# A helical minibinder at the surface of a Clostridioides amidase

The starting design was a 66-residue minibinder that laid its first helix against an N-acetylmuramoyl-L-alanine amidase from Clostridioides.

Target sequence: MKICITVGHSILKSGACTSANGVVNEYQYNKSLAPVLADTFRKEGHKADVIICPEKQFKTKSEEKSYKIPKVNSGGYDLLIELHLNSSGVGAFGTEVFYYSEKGKEYAQRVVDKLSKPFIRKKGDKEVGNRGVKLDKSLYILNSSKPTAILIESFFCDNKEDYEKAKKLGHEGIAKLIVEGVLNKNINNEGVKQMYKHTIIYDGEVDKLPATVVG

Starting binder: QEEDDGDLSADDLNLLFEEEALYRQFRNQAQDAKGGELTEADMKQFYREFRQFLRRYRAERAAEQQ

Structure prediction before any mutation:
């Protein structure tokens, strides 16, 4: 497969971050996760590109769409994954995945079932933390993209316990679970550290500015 | 005139997009109040309520800047 990984939100020209900010900043967390996720897919024999909005260049959030969507739609991707973290202000926790198409729902279901596991809490005899898959036609990354697309809310950035669980796994653990869901198989990602060197594509002149040492 | 309960206008989509962080919090609070999954009818009602909330929220912020 050829996979596109987009990081939700950006930092505007004003310096304002358009993402949620809790015990961890949503944009910053996913900016560092995205290359790890791309390398994890590459280790499994797939192609993966990372798209991150250029920082301090956009006046308004609407320019994020204008930057990402043409690149997504011209890249010949089989699957688009946009990375987010959730927020609630009321102590909600766990994982959910948004989709648009029936094929996207299949990917979303497998990802949410895998990725939610570390975030599950027991309340009596019930397990809580798999928030399920959700159709949302209002989200531009889903309604304006040509590839099959999912939007992953990995955990709540304003929930301290969720963030502590994510930190214990590291980006490698989170990426492993996402890739296992997408590919519908168990994987071993112990070698992913070596692959970080080849991964990050930044801004509109991506092919000219490697984010890491190519080597 | 083109609004029915199921369709968001281009202006609605732009408003939602500009306030995506508030959208997410509002949606999560609506889901928490429901105690379960939001149905299609729930989502239509949610979009109406969120649009009204945002218009009030922005009007109040504009008034405070005066």
């Amino acid at each position: 497969m050829k996979i596109c990984i987009t990081v939700g939100h950006s930092i505007l020209k004003s310096g304002a971050c358009t993402s949620a900010n809790g015990v961890v900043n949503e944009y910053q967390y996913n900016k560092s996760l995205a290359p790890v996720l791309a390398d994890t897919f590459r280790k499994e024999g797939h192609k993966a590109d990372v798209i991150i909005c250029p920082e301090k260049q956009f006046k308004t959030k609407s320019e994020e769409k204008s930057y990402k969507i043409p690149k997504v739609n011209s890249g010949g991707y089989d699957l688009l994954i946009e990375l987010h973290l959730n927020s609630s202000g009321v102590g909600a926790f766990g994982t959910e995945v948004f989709y648009y198409s029936e094929k996207g729902k299949e990917y979303a279901q497998r990802v949410v079932d895998k990725l939610s596991k570390p975030f599950i809490r027991k309340k009596g005899d019930k397990e809580v933390g798999n928030r399920g898959v959700k159709l949302d036609k209002s989200l531009y990354i889903l309604n304006s993209s040509k590839p099959t697309a999912i939007l992953i809310e990995s955990f709540f950035c304003d929930n301290k316990e969720d963030y502590e669980k994510a930190k214990k796994l590291g980006h490698e653990g989170i990426a492993k679970l996402i890739v296992e869901g997408v590919l519908n198989k168990n994987i071993n990602n112990e070698g992913v550290k070596q692959m970080y060197k080849h991964t990050i594509i930044y801004d509109g002149e991506v092919d000219k500015l490697p984010a890491t040492v190519v080597g | 005139q083109e609004e029915d309960d199921g369709d968001l206008s281009a202006d609605d989509l732009n408003l939602l997009f500009e306030e995506e962080a508030l959208y997410r919090q509002f949606r999560n609070q609506a889901q928490d109040a429901k105690g379960g999954e939001l149905t299609e009818a729930d989502m239509k009602q949610f979009y109406r309520e969120f649009r009204q909330f945002l218009r009030r929220y922005r009007a109040e912020r504009a008034a405070e800047q005066q």

The helix crossed a surface formed largely of loops. Binder F17 rested against target K61, S62, K65 and Y140; binder R24 and R27 paired with target E153 and D136, respectively; and binder Q25, N28 and Q29 met the target loop around S88. From the second helix, binder Y47 also reached target D136.

All structures and binding effects described here were computed, and none was measured. Each variant was made from, and compared with, the best design up to that point, called the baseline.

## The S138 loop and the acidic center

Binder L13 lay against target S138, and the change L13K was predicted to be tolerated. The lysine found no lasting partner, suggesting that the leucine contact contributed little. The baseline kept L13.

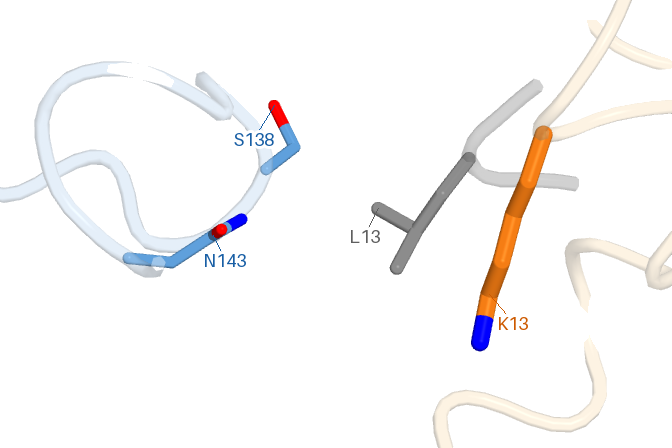
L13K beside target S138 and N143, with the old side chain in gray, the new one in orange and target residues in blue. Only one of the repeated predictions is pictured each time, with dashes for its possible hydrogen bonds; some don't hold up in repeat predictions, and the text doesn't count them.

R24K replaced an arginine that touched target N86 and formed a salt bridge with E153. This variant was computed to be favorable and became the baseline. The lysine bridged both E26 and E153 of the target, hydrogen-bonded to the L85 backbone and lay against N86 and S87. Its compact ammonium group may have fitted among these oxygen atoms better than the broad guanidinium of arginine.

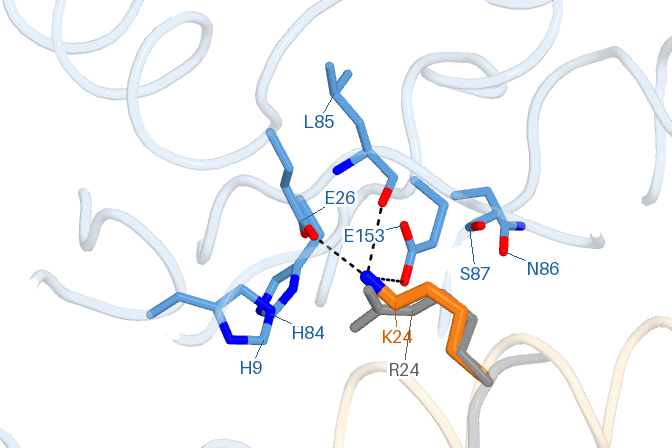
R24K among target H9, E26, H84, L85, N86, S87 and E153.

In D12L/Y47R, the original aspartate had no stable contact, while the tyrosine hydrogen-bonded to target D136 and S138. The predicted effect was neutral, and neither change was kept. Binder L12 stayed unengaged and R47 formed a salt bridge with target D136. Binder L8 gained contacts while Y23 and D32 each lost one, so gains and losses may have cancelled.

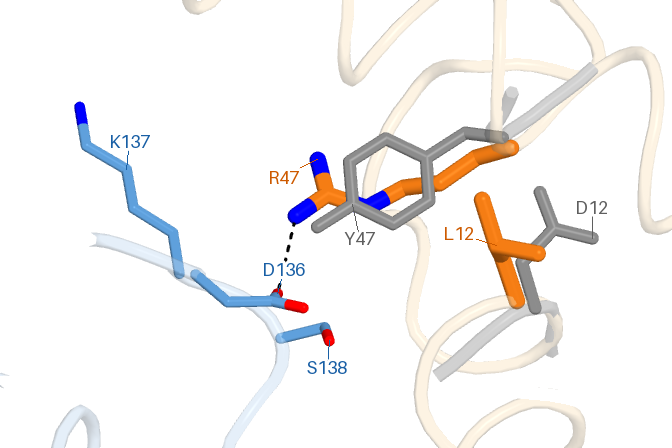
D12L/Y47R with target D136, K137 and S138.

## The K61 flank and the S88 loop

E20H/Q25S altered two engaged residues: E20 touched target H9 and paired with K61, while Q25 hydrogen-bonded to target S87 and lay against S88. The combination was predicted to be severely damaging and was discarded. No reliable binding arrangement emerged, so the lost charge pair and the shortened polar side chain remained possible causes that could not be separated.

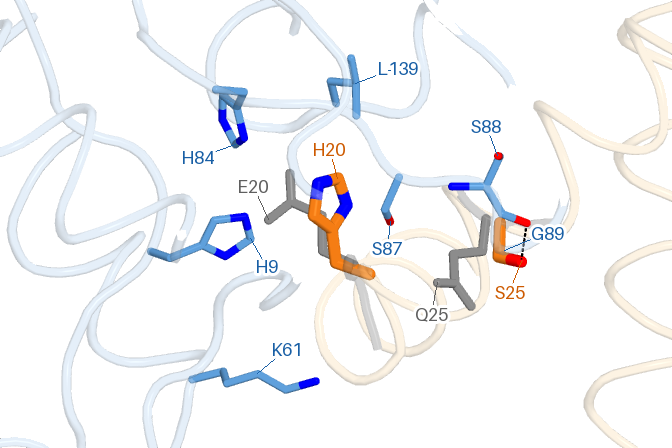
E20H/Q25S with target H9, K61, H84, S87, S88, G89 and L139.

Binder Q29 hydrogen-bonded to the backbone of target S88 and leaned on V90. Q29R was computed to be strongly unfavorable, leaving the baseline unchanged. The arginine held no persistent contact, and binder Q25 and D32 lost their respective hydrogen bond to target S87 and contact with V90. In this background, the change apparently loosened the hold on the loop.

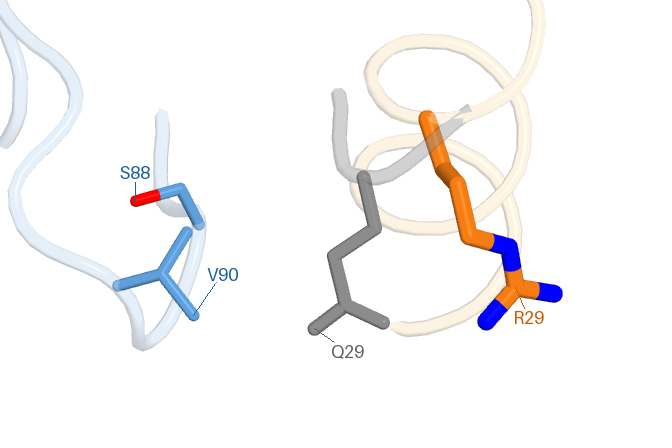
Q29R beside target S88 and V90.

D4L/A21T/Q25G changed a free loop aspartate, an alanine that grazed target T18, S19 and A20, and the glutamine bonded to target S87. The variant was predicted to be damaging and was set aside. Binder T21 gained a hydrogen bond to the target T18 backbone and contact with A20, but binder G25 only brushed target S87, as L4 did target K137 and N143. Packing of binder E20 and Q29 also diminished. Glycine removes a side chain and tends to destabilize helices, making it a plausible but unisolated cause.

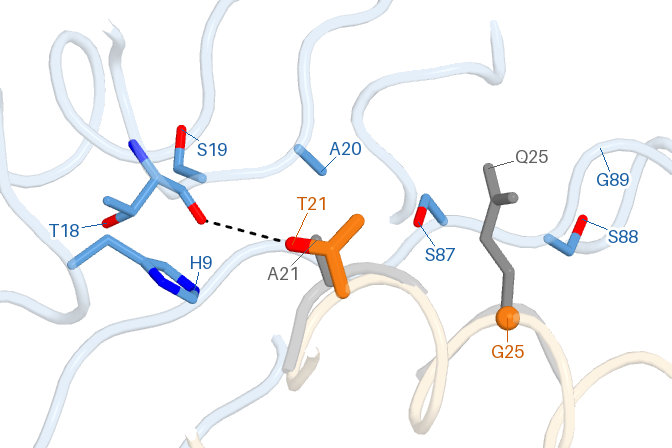
A21T and Q25G with target H9, T18, S19, A20, S87, S88 and G89.

N28A/Y47R replaced the tyrosine bonded to target D136 and S138, together with an asparagine that hydrogen-bonded to target N86, R131 and the S87 backbone. Predicted to be advantageous, both changes entered the baseline. Binder A28 retained packing against target S88 and F156 and bonded to R131 through its own backbone. Binder R47 paired with target D136, and binder R27 gained a salt bridge to target E153, although binder E18 and E20 lost contacts. Because Y47R had been neutral alongside D12L, the small, helix-favoring alanine may have mattered, but it was never tested alone.

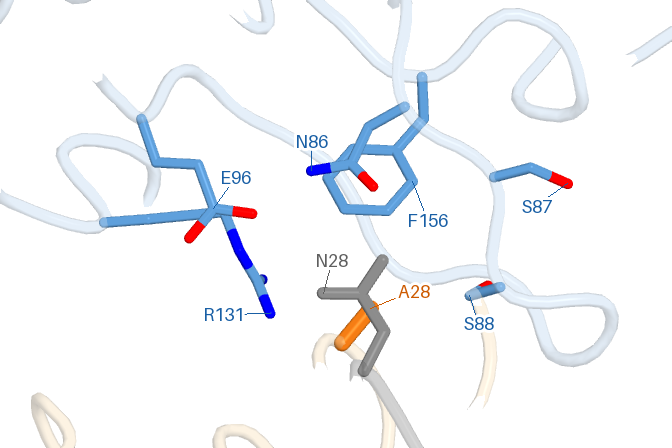
N28A among target N86, S87, S88, E96, R131 and F156.

D12L/Q29R/E37P changed the unengaged D12, the glutamine on target S88 and V90, and a loop glutamate that touched target R131 and bonded to the G132 backbone. The set was predicted to be tolerated but was not adopted. Binder L12 remained free and P37 only skimmed target R131, whereas R29 now reproduced the glutamine's contacts. The cost of Q29R thus appeared to depend on the surrounding sequence.

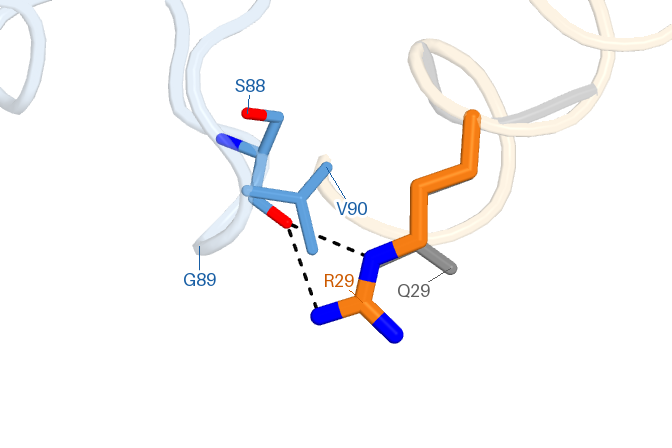
Q29R with target S88, G89 and V90.

## The patch around K61, S62 and Y140

In A10L/F17S/Q29R, the replaced alanine had no regular partner and the glutamine met target S88 and V90. The phenylalanine sat against target K61, S62 and Y140, with its backbone bonded to K61. The result was computed to be highly unfavorable, and the baseline stood. The binder shifted, its S17 forming a hydrogen bond with target C17 through both backbones, while its L10 and R29 were unengaged. Loss of the aromatic ring was one candidate explanation.

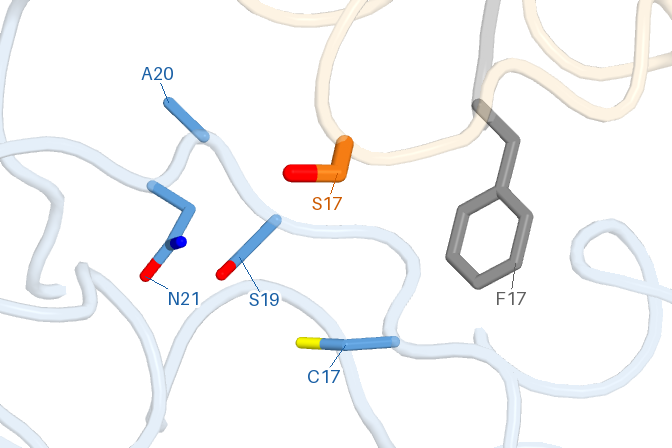
F17S near target C17, S19, A20 and N21, with the old binder laid onto the new pose.

F17S alone removed the same ring from target K61, S62 and Y140. It too was predicted to be severely damaging and was rejected. The binder again moved, with the same backbone bond to target C17, and binder L8 and L13 left target S138. This change was therefore sufficient, probably because serine could not replace the broad nonpolar surface that held the helix in register.

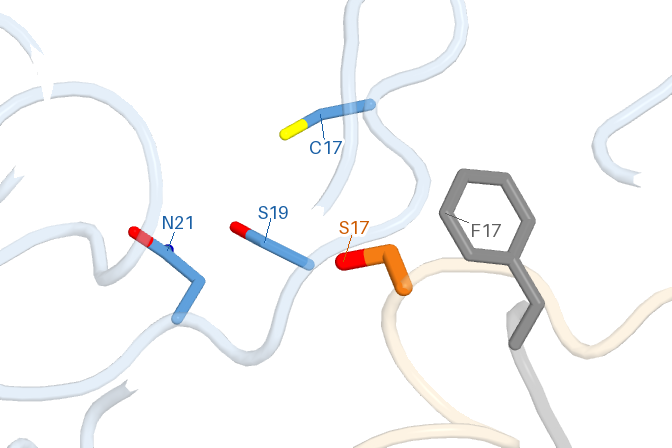
F17S near target C17, S19 and N21, with the old binder superimposed on the new pose.

F17S/Q29R replaced both that ring and the glutamine contacting target S88 and V90. The pair was computed to be strongly unfavorable and was not retained. In the displaced complex, binder S17 bonded to the backbones of target C17 and S19, while binder R29 scarcely reached target S88. New hydrogen bonds from binder S9 and D11 apparently could not compensate for the missing aromatic packing.

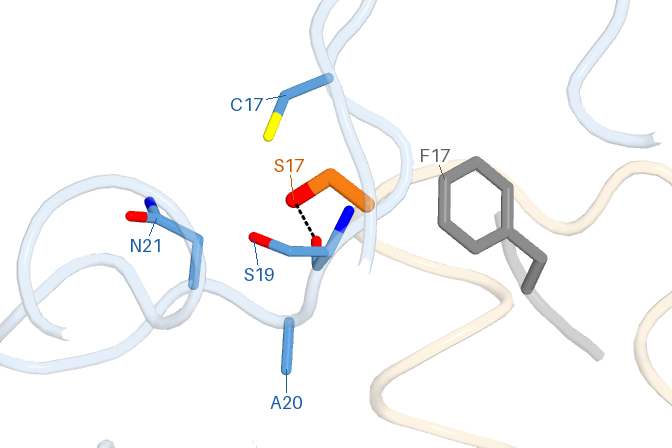
F17S with target C17, S19, A20 and N21, the old binder overlaid on the new pose.

## The surface around H9 and E26

K24L/A28P/L38G replaced the lysine between target E26 and E153, the alanine against target S88 and F156, and a loop leucine touching target K134. The changes were predicted to be very damaging and were dropped. No dependable complex was obtained. Leucine cannot balance acidic groups and proline disrupts helices, but blame could not be assigned to any single change.

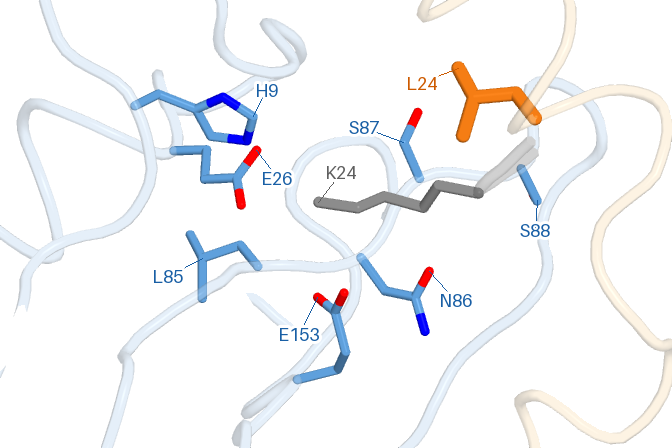
K24L among target H9, E26, L85, N86, S87, S88 and E153, with the variant laid onto the earlier design's pose.

L16T/E20M changed two residues that were only lightly engaged in this baseline, L16 near target S138 and E20 near target H9, K61 and H84. Computed to be highly unfavorable, the variant was discarded. The binder shifted: M20 settled on target L139, T16 had no stable partner, and F17 lost its bond to target K61 and contact with S62. The glutamate's charge may have helped position the helix, although L16T could also have contributed.

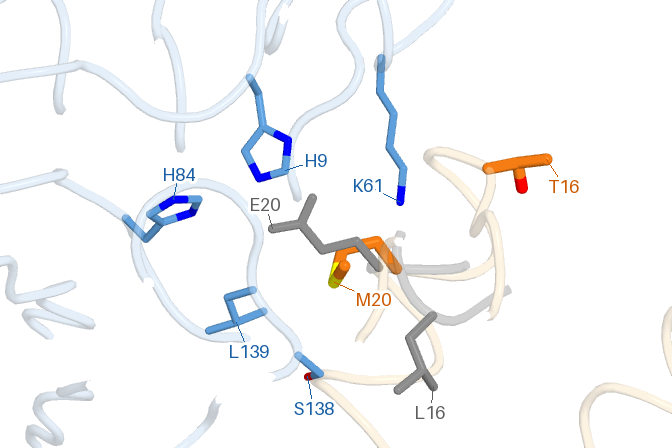
L16T/E20M with target H9, K61, H84, S138 and L139.

None of the residues replaced in E2D/A21L/Q45R touched the target consistently. This variant was predicted to be advantageous, and all three changes were carried forward. Binder L21 lay against target S19 and A20, while binder D2 and R45 remained free. Binder E20 regained packing on target H9 but also approached the like-charged E64. Leucine filling unused space was the likeliest explanation, though no variant isolated it.

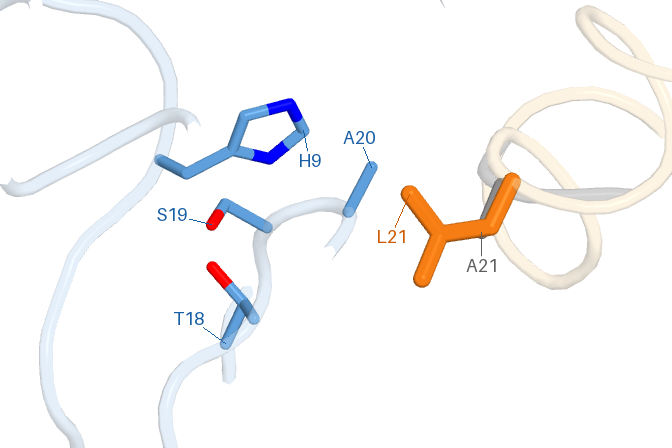
A21L beside target H9, T18, S19 and A20.

E20D shortened the glutamate that now touched target H9, paired with K61 and lay near E64. The change was predicted to be tolerated, with no benefit, so E20 stayed. Aspartate kept the salt bridge but lost both the H9 contact and the proximity to E64, suggesting that charge mattered more than length.

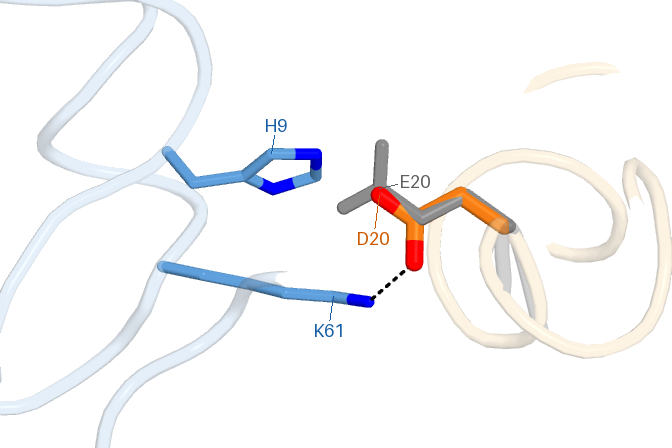
E20D with target H9 and K61.

## The interface as a whole

The best design carried E2D/A21L/R24K/N28A/Q45R/Y47R. It was computed to be far more favorable than the starting design, with a confidently modelled interface.

Final binder: QDEDDGDLSADDLNLLFEEELLYKQFRAQAQDAKGGELTEADMKRFRREFRQFLRRYRAERAAEQQ

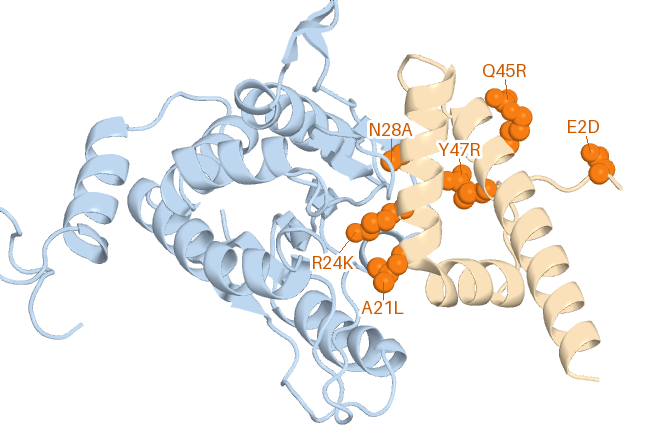
The final complex, with the target in pale blue, the binder in pale orange and side chains that differ from the start as orange spheres.

The predictions favored a continuous helix with a large nonpolar side chain, here phenylalanine, at binder position 17 and a lysine at 24 between target E26 and E153. Single changes supported both preferences. Either acidic residue served at binder position 20, opposite target K61, and arginines at binder positions 27 and 47 complemented the acidic surface around target D136. Combined changes pointed less firmly to leucine at 21 and alanine at 28, while glutamines at 25 and 29 held the target's S88 loop. Binder positions 12, 13 and 37 appeared more permissive.

The predictions argued most clearly against serine at binder position 17, and against arginine at 29 in at least one background. They also disfavored combinations that removed the charge at 20 or 24, or placed glycine or proline within the binding helix.